The target is the protein component of ribonuclease P from Ureaplasma diversum, part of the enzyme that trims the 5′ ends of precursor tRNAs. The site spans a helix, the neighboring strands and nearby loops, and the binder is a nanobody.

Target sequence: MAKFSSLKKNEQIIEVIKKQNRVHSRDFSIYYLANQTQGLRLAISVAKKYFKKATQRNRNKRLIKAALIALDFSLNNFDLVIVLKPSFTDGDFLVLCHHLHKAIKKIISNQSTKQTKVLNHEVRKE

Starting nanobody: EVQLVESGGGLVQAGGSLRLSCVASGIIISDHIMAWYRQPPGNERDWVATIMGDTLVYADSVKGRFTVSRDNAKNTLYLQMNSLEPEDTATYYCWDPEDDIWGQGTLVTVSS

Backbone model:
Amino acid sequence: MAKFSSLKKNEQIIEVIKKQNRVHSRDFSIYYLANQTQGLRLAISVAKKYFKKATQRNRNKRLIKAALIALDFSLNNFDLVIVLKPSFTDGDFLVLCHHLHKAIKKIISNQSTKQTKVLNHEVRKE
Amino acid sequence: EVQLVESGGGLVQAGGSLRLSCVASGIIISDHIMAWYRQPPGNERDWVATIMGDTLVYADSVKGRFTVSRDNAKNTLYLQMNSLEPEDTATYYCWDPEDDIWGQGTLVTVSS
């Protein structure tokens, strides 16, 4: 069961984006950054230039959140900034869930690779 | 399509000032997260500053010397660089994270 809270402050969002750790999907990108102890925190960027009506933007944010609630994944203590691409549509919720799940699995895989490299570096410092 | 074009680079003596411009088309800068990066010769691209709404965040190495601003009427992002040091020599890029679009860059050379 995934639970998350909001990234509320612009400074927090900027910190995630500036690190340029990211995964891409057809209809969105996810920037991510480990945060040690703060749990899973989420911001969703829905640009006005592609999504003109406020009701559309709010619905798209709710769809992303609903998909994350529906998915079963083990990512924790990460800040995520999800950026919707202009190709994003609200049409097929199961397709959205599938693409989000694949992106999250990629983030988990990237973190496992980084952990292995950090351990190898520390061993070499002996 | 989104396009970013930087300008304003050049040769300047240490202690001098330059103002860089990034003219955007295909986006409205006031609605976006925008950033400045720089790439010193022979090195990787380094973060300089980010603007998001009214929030400005700077790298420690440039705080107090560099200022980001924008002119929404001209759809232009600025980087005012004061008290320039030789270590500021780099190609400067603006970046749109939302579209993952970079400009072509403008070279700043700071000489003693």

All structures and binding effects described here are model predictions, not experimental findings. Numbering is sequential along each chain rather than by an antibody scheme.

At the start, the nanobody's CDR2 lies against target helix residues N10, E11, I13 and I14, while its framework meets target K18 and Q20. CDR3 covers target I17, Y31 and V83 and forms salt bridges with target R22 and K49. Each mutant is built on and compared with the template, meaning the best design so far.

The first mutant is H32->N + E98->Q. Binder H32 in CDR1 grazes target A47, and E98 in CDR3 rests on target V83. The pair is predicted to strengthen binding, and this mutant becomes the template. N32 has no steady contact, while Q98 packs against target A47 and V83 and hydrogen bonds to S45 and the L84 backbone. These bonds may explain the gain, though neither substitution is tested alone.

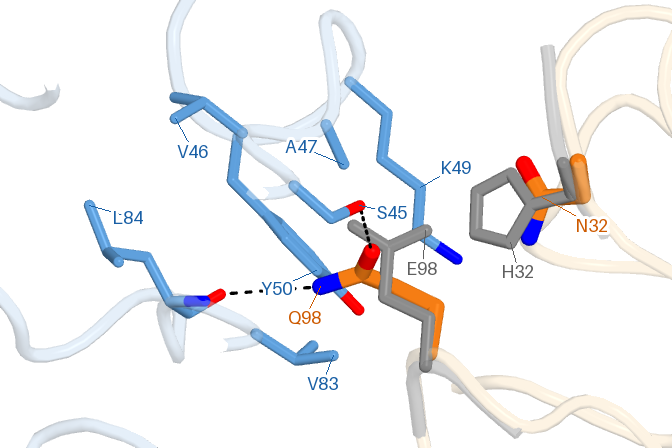
H32->N + E98->Q near target S45, A47, V83 and L84, with old side chains in gray, new ones in orange and target residues in blue. Here and below, any dashes link polar atoms that lie close in one sampled model; the description keeps to bonds found in a majority of the models.

P97->K replaces a CDR3 proline that sits against target I17 and hydrogen bonds through its backbone to target Y31. Predicted binding falls far behind that of the template, which is kept. The mutant cannot be placed reliably, possibly because a charge is costly beside these largely nonpolar side chains.

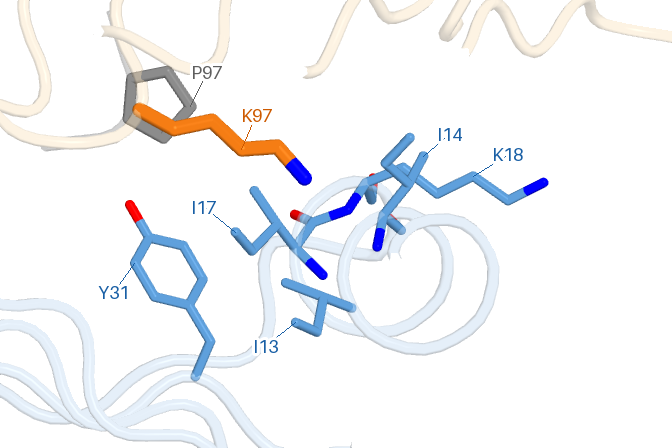
P97->K laid onto the template's pose, with target I14, I17 and Y31.

T50->V + T55->S alters two CDR2 threonines. Both touch target I14, and T55 also contacts target E11 and hydrogen bonds to N10. Expected affinity is much lower, so the template stands. No dependable pose emerges to show whether the lost hydroxyl at 50 or the lost methyl at 55 matters more.

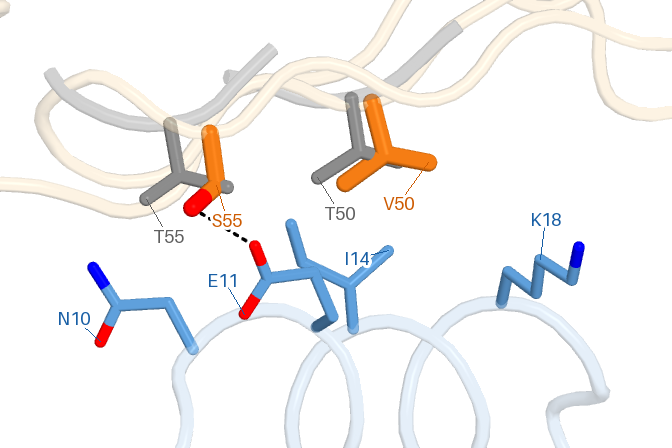
T50->V + T55->S beside target N10, E11, I14 and K18.

In G26->D + D54->G, the CDR1 glycine has a backbone hydrogen bond to target K49, and the CDR2 aspartate has no lasting contact. The modelled interface is likely better than the template's, and both substitutions are carried forward. Neither new residue holds a steady contact. Binder I33 gains packing against target I17, and binder Q98 trades target S45 and V83 for Y50. These indirect shifts do not clearly explain the gain.

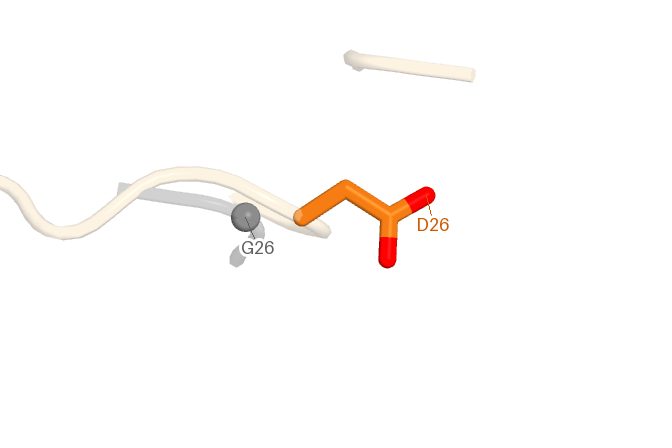
G26->D, with no target residue near enough to draw.

V57->I + D100->R changes a CDR2 valine lying on target I14 and a CDR3 aspartate that forms a salt bridge with target R22 and a hydrogen bond with H24. The computed effect is a severe weakening of binding, and neither substitution is kept. The pose is uncertain. Repulsion from target R22 is plausible, though the larger isoleucine may also crowd the helix.

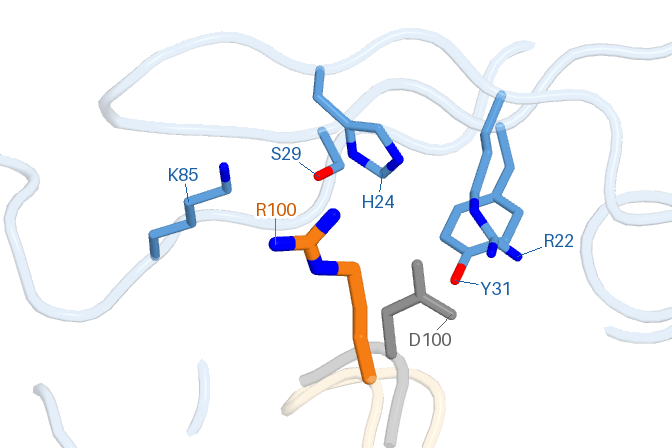
D100->R near target R22, H24 and Y31.

M52->F + D100->S changes the same aspartate along with CDR2's M52, which packs against target N10, I13 and I14 and bonds to N10 through its backbone. Modelled binding trails the template's by a wide margin, and the mutant is dropped. With no reliable pose, either a rigid ring against the helix or the missing charge beside target R22 could be responsible.

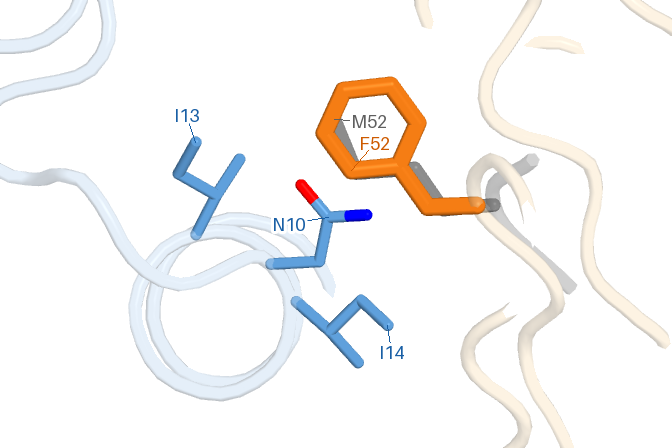
M52->F beside target N10, I13 and I14.

T50->H + D96->Q replaces the threonine on target I14 and a CDR3 aspartate that only brushes target K49. Predicted affinity is far lower, leaving the template unchanged. The model finds no convincing placement. Histidine may be too bulky against the helix, but its effect is not isolated.

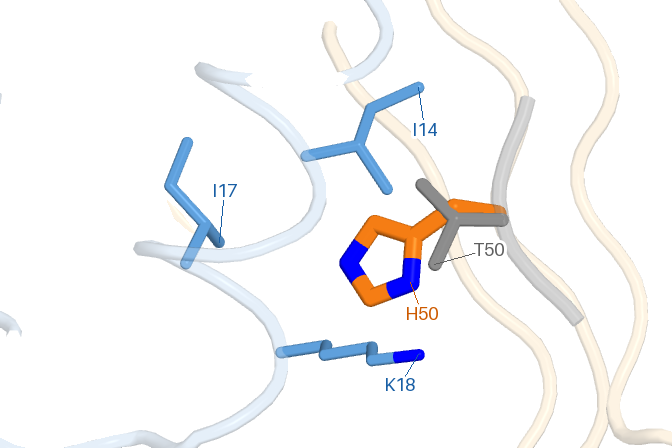
T50->H near target I14, I17 and K18.

In N32->H + D99->E, binder N32 lightly touches target K49, while D99 in CDR3 forms a salt bridge with that lysine and a hydrogen bond with target Y50. The computed interface is about as good as the template's, which stays. H32 has no steady contact, and E99 keeps target Y50 but loses the salt bridge. Several other contacts shift, including new hydrogen bonds from binder D26 to target K49 and binder Q98 to target S45. The bridge appears dispensable, or is compensated.

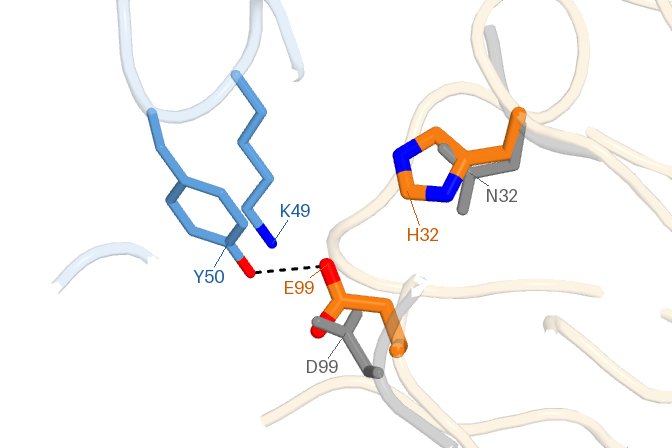
N32->H + D99->E with target K49 and Y50.

T50->P + D100->E alters the threonine against target I14 and the aspartate engaging target R22 and H24. Together they are predicted to weaken binding sharply, and they are not retained. No trustworthy pose results. Proline may distort the binder's strand, or glutamate may be too long despite preserving the charge.

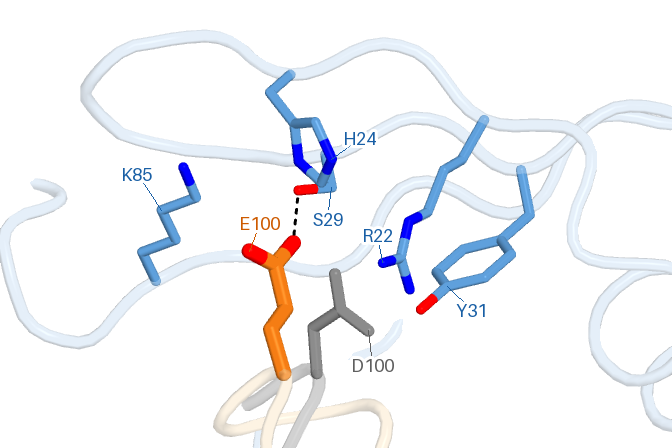
D100->E near target R22, H24 and Y31.

T55->N changes only the threonine that hydrogen bonds to target N10 and lies against N10, E11 and I14. Expected binding falls well short of the template's, so threonine stays. The mutant has no settled pose. Since asparagine can also hydrogen bond, threonine's compact, branched shape probably matters here.

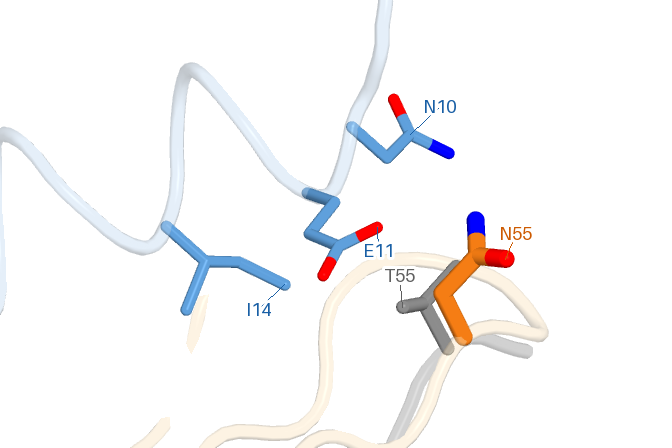
T55->N beside target N10, E11 and I14.

N32->Q + D96->N replaces two residues that each graze target K49. Computed affinity is similar, and the template is retained. Neither new residue makes a steady contact. Binder I33 leaves target I17, and binder D99 loses its salt bridge to target K49 and its packing on Y50, again suggesting that this bridge is not essential.

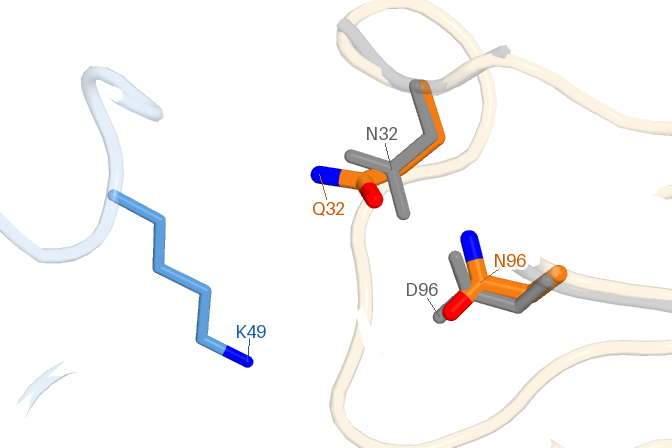
N32->Q + D96->N with target K49.

M52->D + T55->F changes two CDR2 residues that together cover target N10, E11, I13 and I14. The predicted interface is much worse than the template's, and the pair is discarded. The pose is unresolved, but aspartate would bring charge to two target isoleucines, and phenylalanine would replace a hydrogen-bonding group with bulk. Either could be costly.

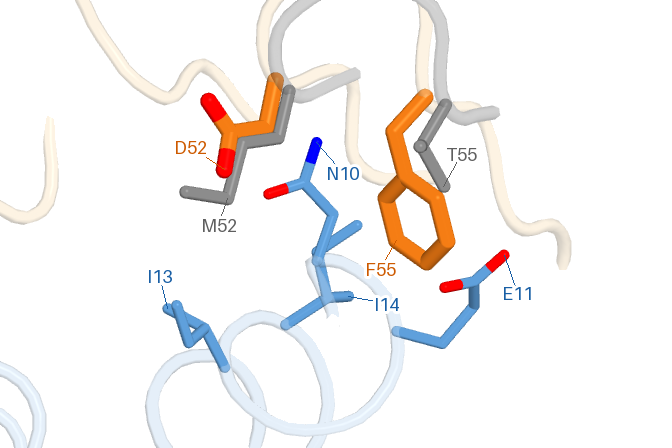
M52->D + T55->F laid onto the template's pose, with target N10, E11, I13 and I14.

In P97->R + Q98->E, the proline contacts target I17 and Y31, and the glutamine touches target A47 and Y50 and bonds to the L84 backbone. The modelled effect is a large loss of binding, so the template holds. There is no credible pose. The result echoes P97->K and suggests that positive charge suits position 97 poorly, although E98 may contribute.

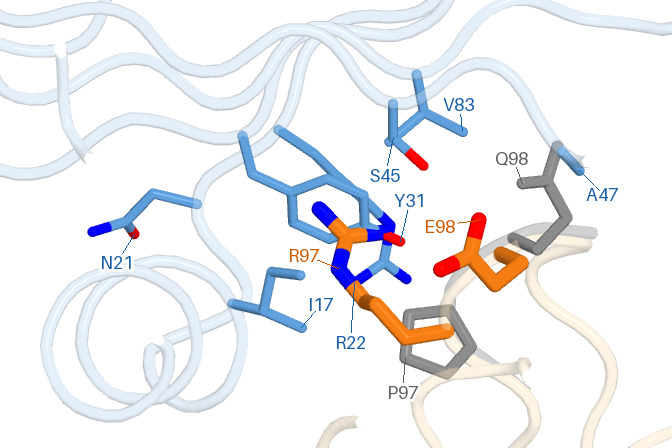
P97->R + Q98->E laid onto the template's pose, with target I17, Y31, S45, A47 and V83.

T55->V + Q98->E alters the residues that hydrogen bond to target N10 and the target L84 backbone, respectively. Predicted binding lags far behind the template's, and neither is adopted. V55 still touches target N10 and E11, and E98 packs against target A47 and V83 and bonds to S45, but both original hydrogen bonds are gone. Binder P97 also loses its bond to target Y31, and binder W102 leaves target Q20. The lost hydrogen bonds may account for the drop, which cannot be assigned to one substitution.

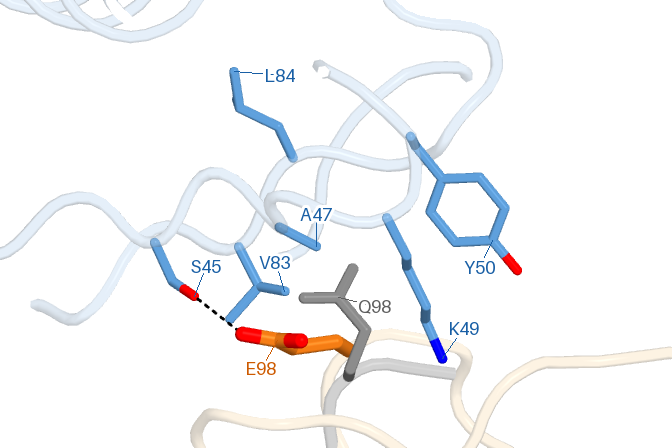
Q98->E among target S45, A47, Y50, V83 and L84.

M52->Y + D100->R replaces the methionine on target N10, I13 and I14 and the aspartate paired with target R22. Modelled affinity is far lower, and the template remains. No firm placement is found. As in earlier mutants, an aromatic ring at 52 and charge reversal at 100 are both possible causes.

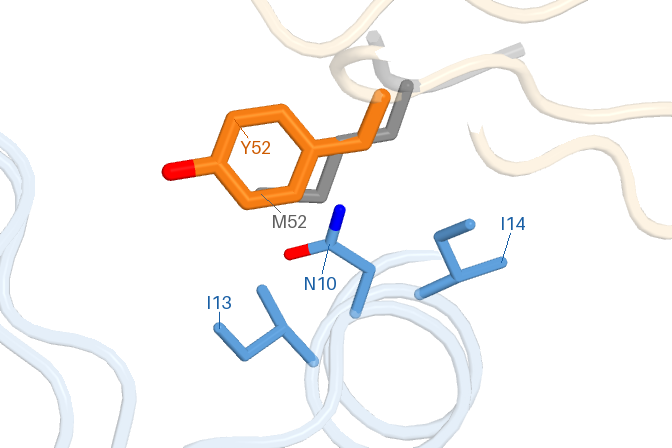
M52->Y beside target N10, I13 and I14.

M52->L changes that helix-facing methionine alone. The predicted interface is likely on a par with the template's, and methionine is kept. Leucine reproduces the packing against target N10, I13 and I14 and the backbone bond to N10, suggesting that an aliphatic side chain of similar size is enough.

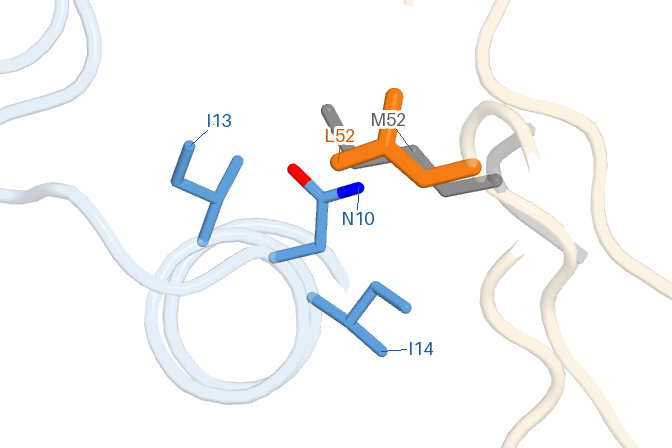
M52->L beside target N10, I13 and I14.

D99->R reverses the charge of the residue that pairs with target K49 and bonds to target Y50. It is expected to weaken binding greatly and is not carried forward. R99 keeps the contacts with target Y50 and reaches P86, while binder Q98 regains target V83. Other mutants lose the salt bridge at little predicted cost, so positive charge near target K49 is the likelier problem.

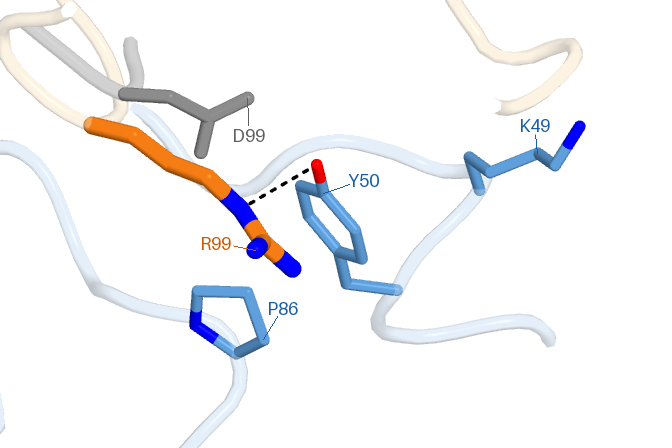
D99->R with target K49, Y50 and P86.

P97->F replaces the proline that rests on target I17 and bonds through its backbone to target Y31. Predicted binding surpasses the template's, and this mutant takes its place. F97 packs against target I17, Y31, S45 and V83, and binder D26 gains a backbone bond to target K49. The hydrogen bond to target Y31 disappears, as do binder Q98's contacts with target Y50 and L84. The ring probably repays those losses by covering a largely hydrophobic patch between helix and strands, which would suit lysine and arginine poorly.

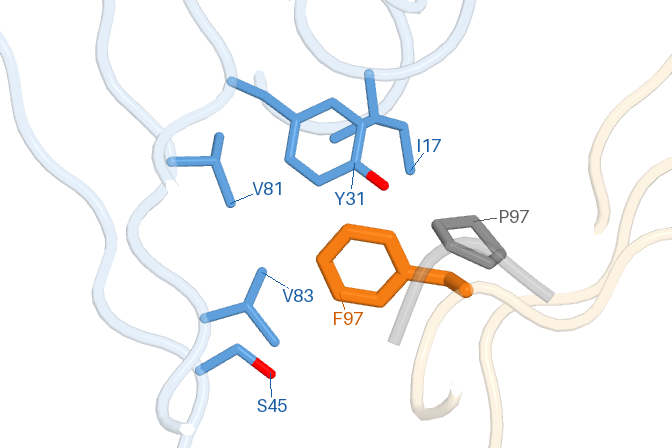
P97->F among target I17, Y31, S45, V81 and V83.

The best design overall carries G26->D + H32->N + D54->G + P97->F + E98->Q. It is predicted to bind far better than the starting nanobody, and its interface is modelled with confidence.

Final nanobody: EVQLVESGGGLVQAGGSLRLSCVASDIIISDNIMAWYRQPPGNERDWVATIMGGTLVYADSVKGRFTVSRDNAKNTLYLQMNSLEPEDTATYYCWDFQDDIWGQGTLVTVSS

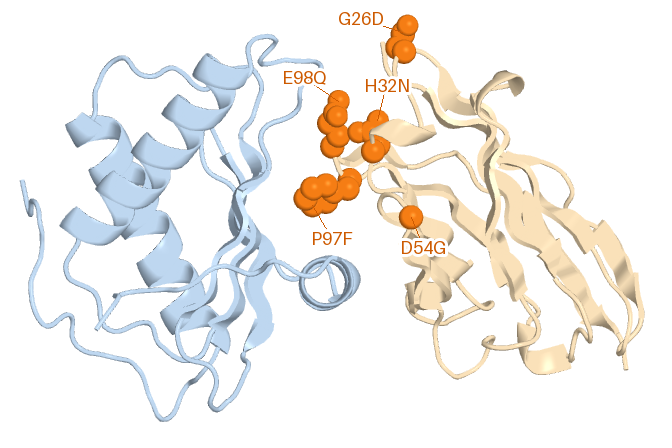
The final complex, with the target in pale blue, the binder in pale orange and side chains that differ from the start as orange spheres.

The predictions favor a binder with a hydrophobic center, where W95 and an aromatic F97 cover target I17 and Y31, and I33 adds packing on I17. Along target N10 to I14, they favor closely fitting CDR2 residues: threonine at 55, methionine or leucine at 52, and the original T50 and V57, although those two are changed only in pairs. Framework Y37, W47 and W102 contact target K18 or Q20 but, like I33 and W95, are never varied.

Around that center, the predictions favor glutamine over glutamate at binder 98, either acidic residue at 99 near target K49 and Y50, and aspartate at 100 facing target R22. The evidence at 98 and 100 comes only from paired substitutions. Binder position 32 appears tolerant, and D26 with G54 helps for unclear reasons. The changes to avoid, on these predictions, are positive charge at binder 97 or 99, and probably 100, and replacement of T55, with aromatic or acidic residues at 52 also suspect.